# Reading a nanobody interface with YitW, swap by swap

The target is YitW, a small MIP18 family protein from Bacillales. The site on it is a surface formed by several helices and their adjoining loops, and the binder is a nanobody, a single antibody domain with three variable loops called CDR1, CDR2 and CDR3.

Target sequence: MEDSRTALLMEKLEEVVDPDLQIDIVNLGLIYSIDFPDEDYCHIRMTMTSMGCPHTGTIVAEVKYLAEQTFPELNEVQVELVWSPPWTKDRLSSLARYALGVHM

Starting nanobody: QVQLVESGGGLVQPGGSLRLSCAASGFTVSKRVMTWVRQAPGKGPEWIAVILGSGITLRTDSTKGRFTISRDNAKNTLYLQMTSLKPEDTALYYCAKERPGLDMDDLLYRGPGTQVTVSS

Predicted complex (target, then binder):
Amino acid sequence: MEDSRTALLMEKLEEVVDPDLQIDIVNLGLIYSIDFPDEDYCHIRMTMTSMGCPHTGTIVAEVKYLAEQTFPELNEVQVELVWSPPWTKDRLSSLARYALGVHM
Amino acid sequence: QVQLVESGGGLVQPGGSLRLSCAASGFTVSKRVMTWVRQAPGKGPEWIAVILGSGITLRTDSTKGRFTISRDNAKNTLYLQMTSLKPEDTALYYCAKERPGLDMDDLLYRGPGTQVTVSS
């Protein structure tokens, strides 16, 4: 049951696109965890590819909004922006690597 | 649930053209990273073309610009326009959508594919 809620939200979060890279935050590997500490709350840990991204606030707001729309029964969705561990290109999906021309 | 169904394949003579379709359900193709992949007999899968969320497209050099990926968001459908077909293009063609798991293997959603056979 917990896995199905996480999978559903991850699918919705593919709608959130990094405007500089033109790839969604899921394929960029920006979502670190999605947890439901109890039945009323969702806690999302995420990062950005760099600390200086001017789109960070907008992206975080979109994540929160989509989670609230996906689970309207929740009292609270917390989106926590974290910088540890730092994001690296190892987080990219296979499609994102191809799209960005990254060879590992 | 996510479903992809390809169509438009068939037998075609060298130099011919085909347009493959990939009908999507369970998600919208708009703003998604989508790809076409082919697999020839006895070979591993080969990425043909990728369309980004923005609509920007990238394609493999191996097809020498003969294949073009596109999508119609109103029909929720992905396309591959193939021209100047050659016998070496004979393969099963399928569209795919990849969703990375948090700590699990990447999830690949693909259709059953549509066969393209180029033969005189």

Residues are numbered sequentially along each chain, not by an antibody scheme. All structures and binding effects here are computed rather than measured, reflecting how a structure prediction model judges the interface. Each variant makes one swap in the running best, initially the starting nanobody, and is compared with it.

## 1. R59W

Swapping arginine for tryptophan in CDR2 leaves predicted binding about the same. Old and new residues alike only graze the target's Tyr98, so the large ring appears to find nothing extra to hold. The binder keeps Arg59.

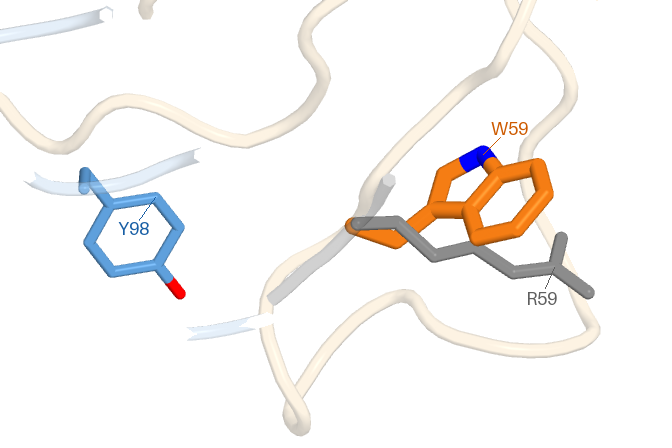
R59W beside target Tyr98, with the old side chain in gray, the new one in orange and the target in blue. Throughout, dashed lines are the polar contacts of just the one model drawn; the text follows the consensus of the predictions, so the two can differ.

## 2. L58Y

Next door in CDR2, tyrosine in place of leucine brings no predicted change. Either side chain rests against the target's Ala99. A hydrogen bond appears elsewhere, from binder Glu98 to target Ser94, without evident benefit, and the leucine stays.

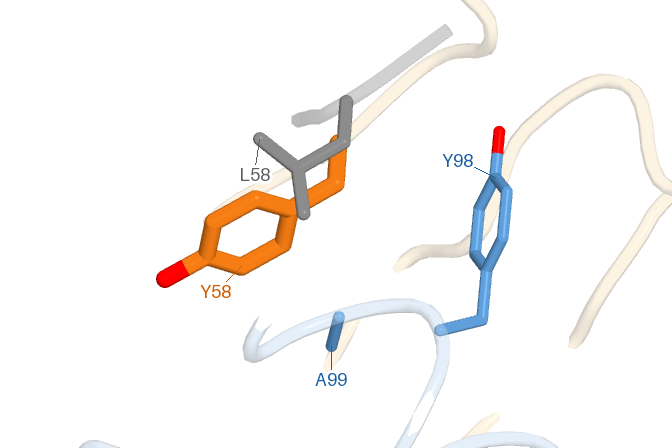
L58Y with target residues Tyr98 and Ala99.

## 3. S54H

Histidine for serine in CDR2 is predicted to be neutral. The serine already touches and hydrogen-bonds to the target's Gln22, and histidine adds a backbone hydrogen bond there. That may be offset elsewhere: binder Arg32 loses its salt bridge to target Glu15, and binder Leu102 leaves target Ile34. The swap is dropped.

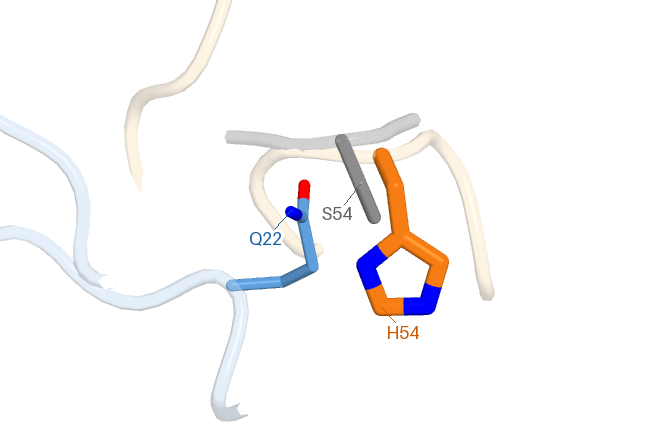
S54H next to the target's Gln22.

## 4. L102G

Cutting this CDR3 leucine down to glycine causes a large predicted loss. The leucine nestles among the target's Thr6, Met10, Ile31, Ser33 and Ile34, and without it the nanobody cannot be placed reliably. In this arrangement of the loop, it probably acts as a hydrophobic anchor.

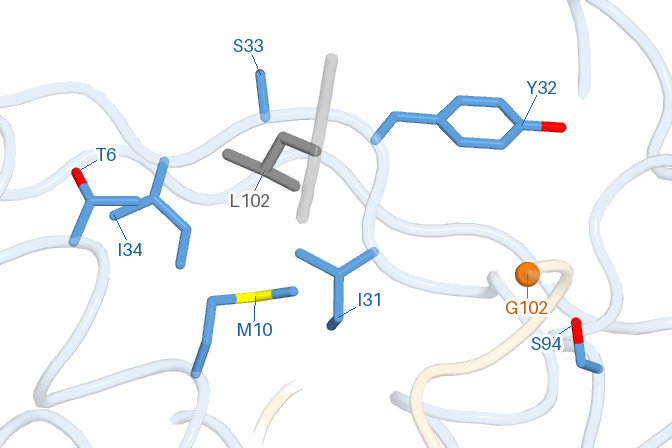
L102G laid onto the earlier design's pose, near target residues including Thr6, Met10, Ile31 and Ile34.

## 5. R32E

Reversing a charge in CDR1, from arginine to glutamate, gives a large predicted loss. The arginine forms salt bridges with the target's Glu14 and Glu15, whereas the variant has no dependable docked position. Repulsion between neighboring acids is a likely reason.

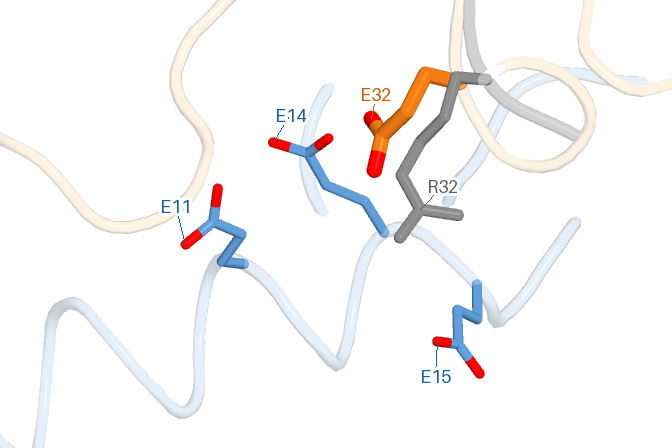
R32E overlaid on the earlier design's pose, with target Glu11, Glu14 and Glu15.

## 6. R99N

Asparagine in place of this CDR3 arginine is a predicted loss. The long arginine lies along the target's Met10, Glu11 and Glu14. A short, neutral side chain may cover that acidic stretch less well, though the variant's placement is too uncertain to tell.

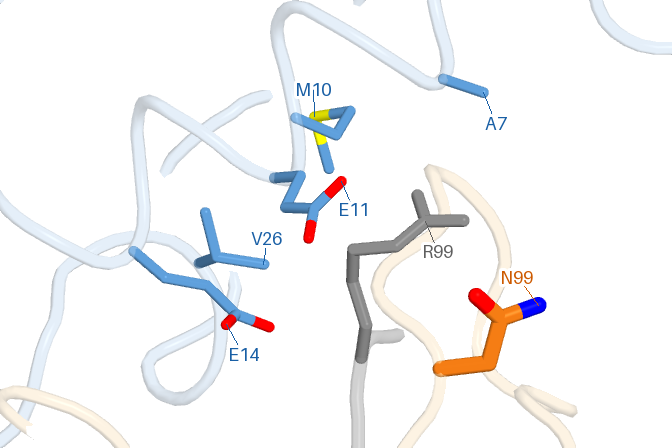
R99N with target Ala7, Met10, Glu11, Glu14 and Val26.

## 7. P100E

A predicted loss follows when CDR3's proline becomes glutamate. The proline sits against the target's Val26, Asn27 and Ser93, and the variant yields no trustworthy complex. Proline's ring restricts the backbone, so the swap may cost loop shape as well as packing.

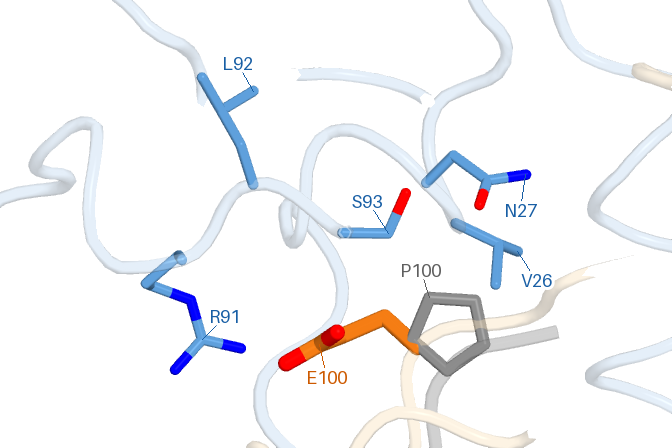
P100E among target Val26, Asn27, Arg91, Leu92 and Ser93.

## 8. R32H

Histidine replaces the CDR1 arginine, for a predicted loss. Where arginine pairs with the target's Glu14 and Glu15, this variant settles into no clear binding mode. Histidine is shorter and mostly uncharged at neutral pH, which plausibly makes it a poorer partner for acids.

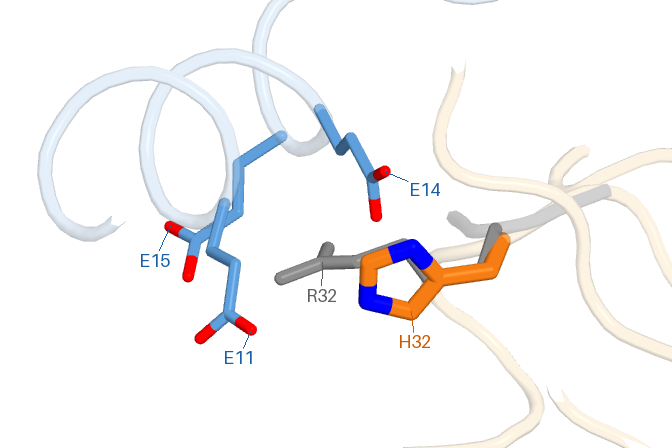
R32H facing the target's Glu11, Glu14 and Glu15.

## 9. R32K

With lysine at the same position, predicted binding holds steady. Lysine still touches target Glu14 but lacks arginine's salt bridges. CDR3 adjusts too: binder Glu98, Pro100 and Asp106 pick up target Ser93, Glu14 and Ser94, respectively, while binder Leu102 loses target Ile34. Positive charge near the acids may matter more than an exact pairing. The running best keeps arginine.

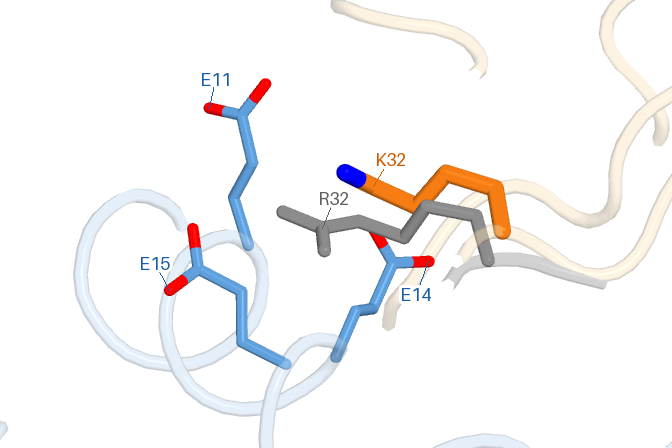
R32K alongside target Glu11, Glu14 and Glu15.

## 10. R32W

Trading that arginine for tryptophan produces a large predicted loss. No convincing docking remains to take the place of the salt bridges with target Glu14 and Glu15. A bulky, uncharged ring seems ill suited to this polar surface.

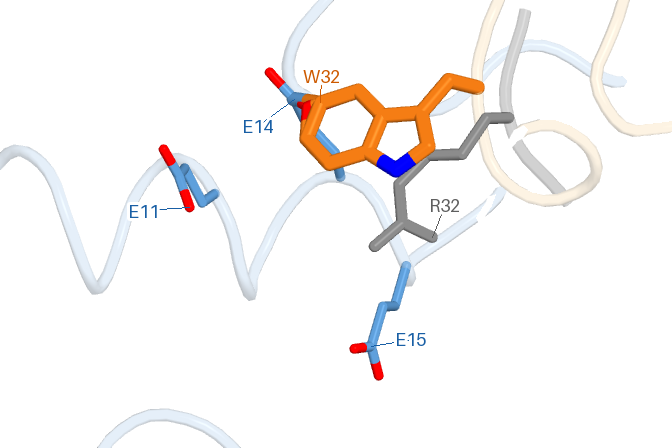
R32W with Glu11, Glu14 and Glu15 of the target.

## 11. P100S

Serine for the CDR3 proline comes out as a large predicted loss. Proline's fit against target Val26, Asn27 and Ser93 gives way to an uncertain complex. Since a small neutral residue suffers as well as an acidic one, the missing ring is a likelier cause than charge.

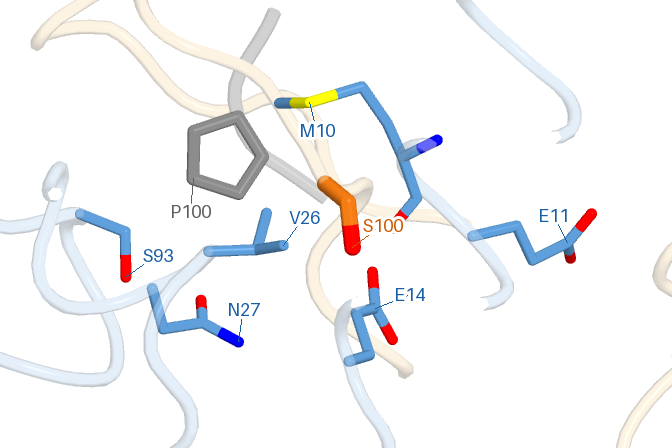
P100S laid onto the earlier design's pose, with target Met10, Glu11, Glu14, Val26, Asn27 and Ser93.

## 12. G53V

Replacing a CDR2 glycine with valine yields a predicted gain. Glycine makes no consistent contact, while valine reaches the target's Val17, probably adding useful hydrophobic packing. Binder Val33 also meets target Ile23, and backbone hydrogen bonds join binder Ser54 to target Gln22 and binder Glu98 to target Asn27. The salt bridge from binder Arg32 to target Glu15 is lost. This variant becomes the running best.

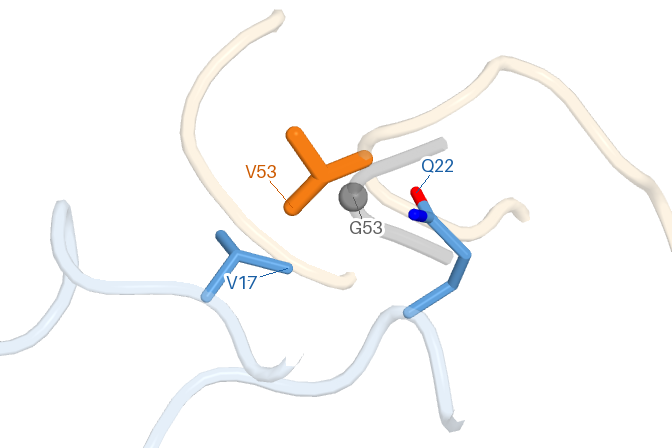
G53V with the target's Val17 and Gln22.

## 13. E98L

Changing this CDR3 glutamate to leucine brings a large predicted gain. The glutamate hydrogen-bonds with the target's Asn27, Ser93 and the backbone of Ser94 and Leu95, yet leucine merely brushes target Glu14 and Leu95. Those local contacts do not explain the result.

Elsewhere, binder Arg32 gains salt bridges to target Glu11 and Glu15, and binder Ile56 meets target Gln22. Binder Val33 and Leu58 let go of target Ile23 and His103, respectively, and binder Ser54 loses its backbone bond to target Gln22. Removing a negative charge that is costly to bury may let the interface settle differently. The running best now carries G53V and E98L.

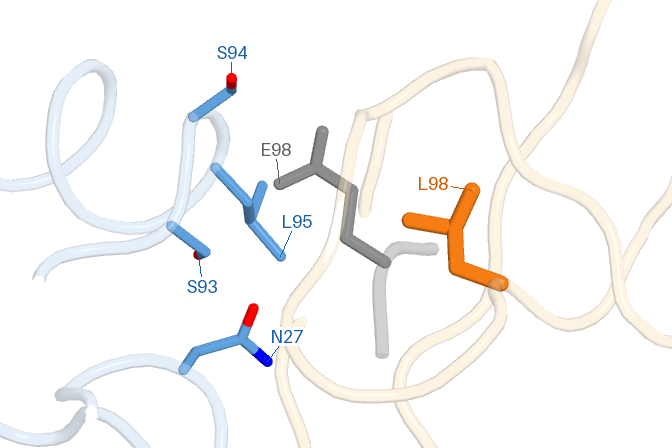
E98L with target Asn27, Ser93, Ser94 and Leu95.

## 14. R32Q

On this background, glutamine for the CDR1 arginine is a predicted loss. Salt bridges to the target's Glu11 and Glu15 are reduced to simple contact with its Glu11. Of the replacements tried here only lysine keeps pace, which points to a need for positive charge.

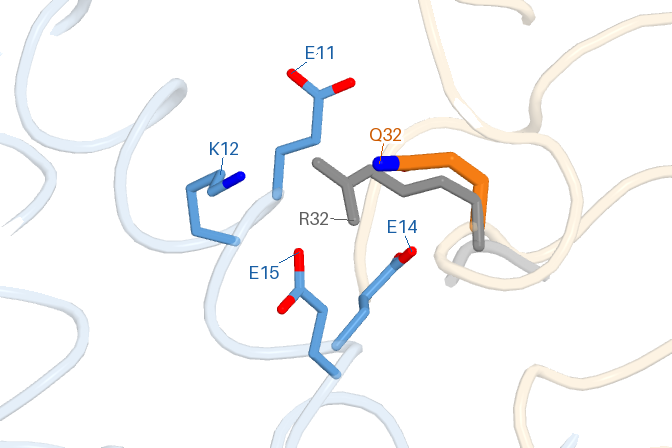
R32Q near target Glu11, Lys12, Glu14 and Glu15.

## 15. K97A

A large predicted loss comes from shortening the lysine at the base of CDR3 to alanine. The lysine forms a salt bridge with the target's Glu14, which alanine cannot do, and the variant's position becomes unreliable. This charge pair looks like a main support of the interface.

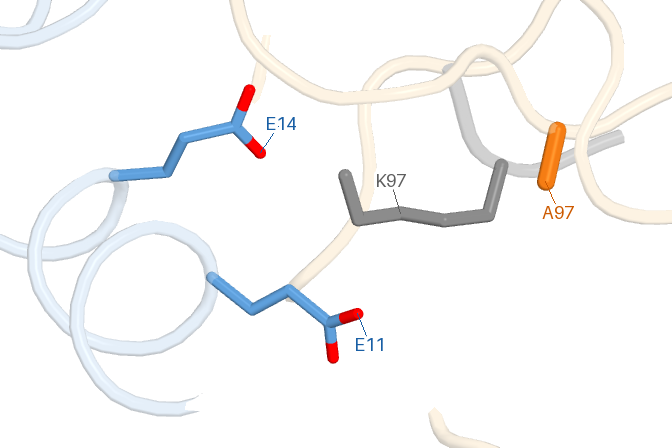
K97A with the target's Glu11 and Glu14.

## 16. L52Y

Enlarging this CDR2 leucine to tyrosine results in a predicted loss. Leucine only skims target Gln22 and Ile23, while tyrosine presses on target Ile23, Leu95 and Ala99 and hydrogen-bonds to the backbone of that Leu95. Binder Asp103 also gains a bond to target Ser94, but binder Leu58 comes off target Ala99. The ring may crowd its neighbors, so extra contact need not mean a better fit.

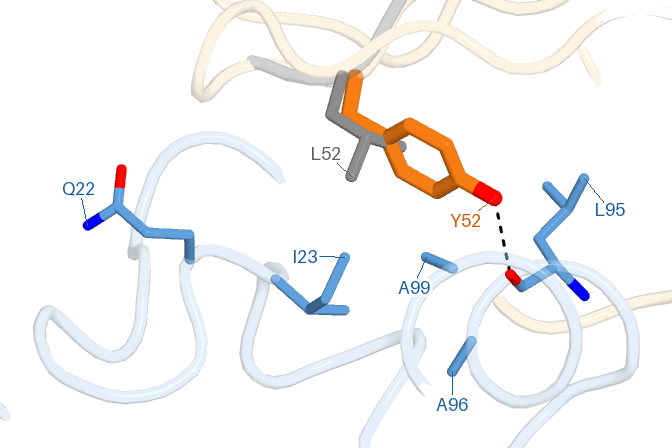
L52Y among target Gln22, Ile23, Leu95, Ala96 and Ala99.

## 17. P100K

Lysine in place of the CDR3 proline gives a large predicted loss. In the running best, the proline now lies on the target's Met10, Glu11 and Glu14, a different spot from where it starts. Lysine instead contacts target Val26, Arg91, Leu92 and Ser93, with hydrogen bonds to the target backbone there.

Binder Leu98 and Arg99 gain contacts, but binder Arg32 loses its salt bridge to target Glu11 and binder Ile56 leaves target Gln22. The loop appears to rearrange at the expense of the wider interface.

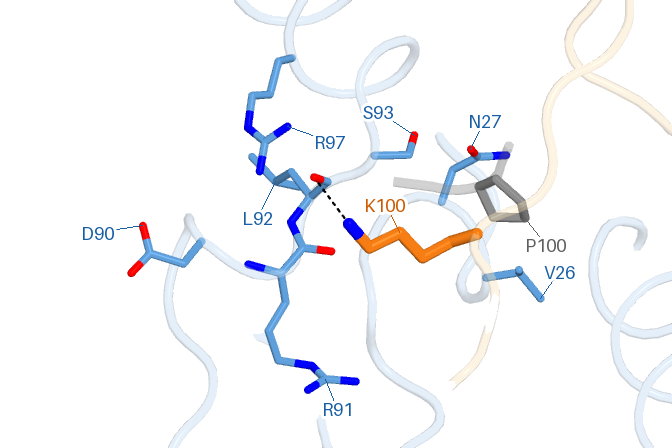
P100K with the old binder laid onto the new pose, near target residues including Val26, Arg91, Leu92 and Ser93.

## 18. L102G

The leucine-to-glycine swap in CDR3, now made alongside G53V and E98L, delivers a predicted gain. Unlike in the starting design, the leucine has no stable hold on the target to give up. Glycine itself hardly reaches target Ser93 and Ser94, but binder Asp103 and the backbone of binder Met104 gain hydrogen bonds to that Ser94. Glycine's flexibility probably lets these neighbors approach. The swap joins the running best.

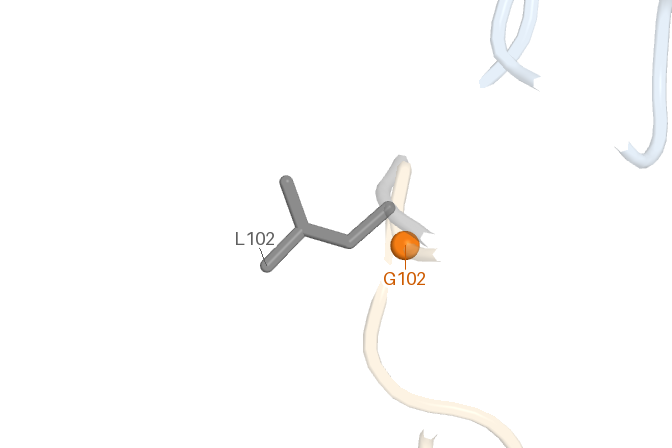
L102G, with no target residue close enough to be drawn.

## 19. P100R

Putting arginine in place of the CDR3 proline leads to a predicted loss. Arginine keeps contact with target Met10 and Glu11 but exchanges target Glu14 for Val26. Binder Met104 gains target Tyr98 while losing its backbone bond to target Ser94. As with the other replacements here, a change in loop shape is a plausible cause, and the proline stays.

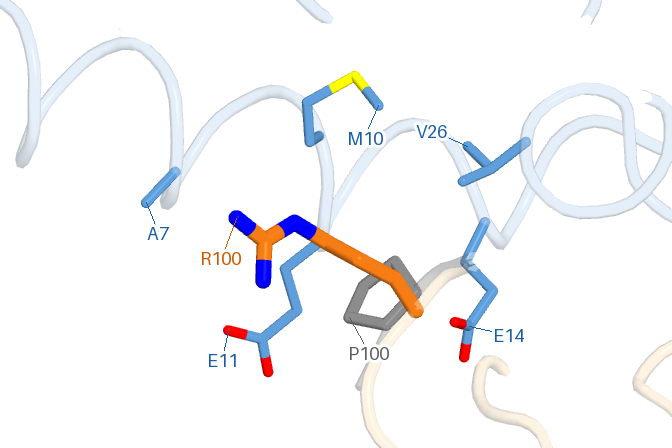
P100R beside target Ala7, Met10, Glu11, Glu14 and Val26.

## What YitW wants from a binder

The best design overall is variant 18, which combines G53V, E98L and L102G. It shows a large predicted gain over the start, and its interface is modelled with confidence.

Final sequence: QVQLVESGGGLVQPGGSLRLSCAASGFTVSKRVMTWVRQAPGKGPEWIAVILVSGITLRTDSTKGRFTISRDNAKNTLYLQMTSLKPEDTALYYCAKLRPGGDMDDLLYRGPGTQVTVSS

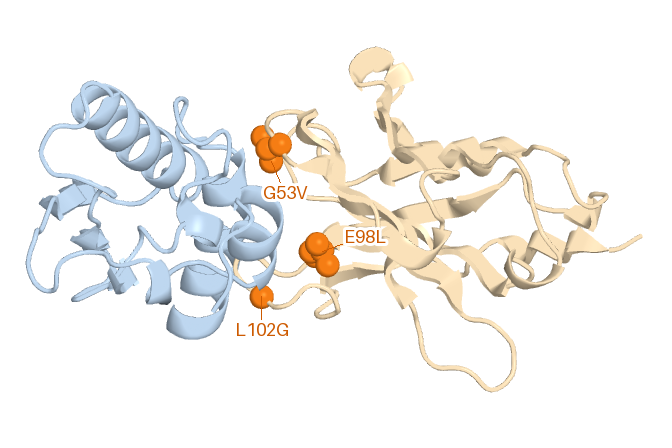
The whole final complex, with the target in pale blue, the binder in pale orange and the side chains that differ from the start as orange spheres.

The predictions favor positive charge facing the target's acidic Glu11, Glu14 and Glu15. The binder supplies it through Lys97 and Arg32, with lysine a comparable option at position 32 in the starting design. They also favor proline at binder position 100, valine at 53 against target Val17, and leucine over glutamate at 98.

Around the target's Leu95, Tyr98 and Ala99, the final model places hydrophobic binder residues, including Trp47, Val50, Leu52, Leu58 and Met104. Hydrogen bonds tie binder Ser54 to target Gln22, and binder Asp103 and Met104 to target Ser94. Binder position 102 depends on context: leucine is favored while it packs against the target, and glycine once that contact is gone.

The swaps to avoid, by these predictions, are acidic or uncharged residues at binder position 32, alanine at 97, tyrosine at 52, asparagine at 99 (tried only in the starting design) and every tested replacement of the proline at 100.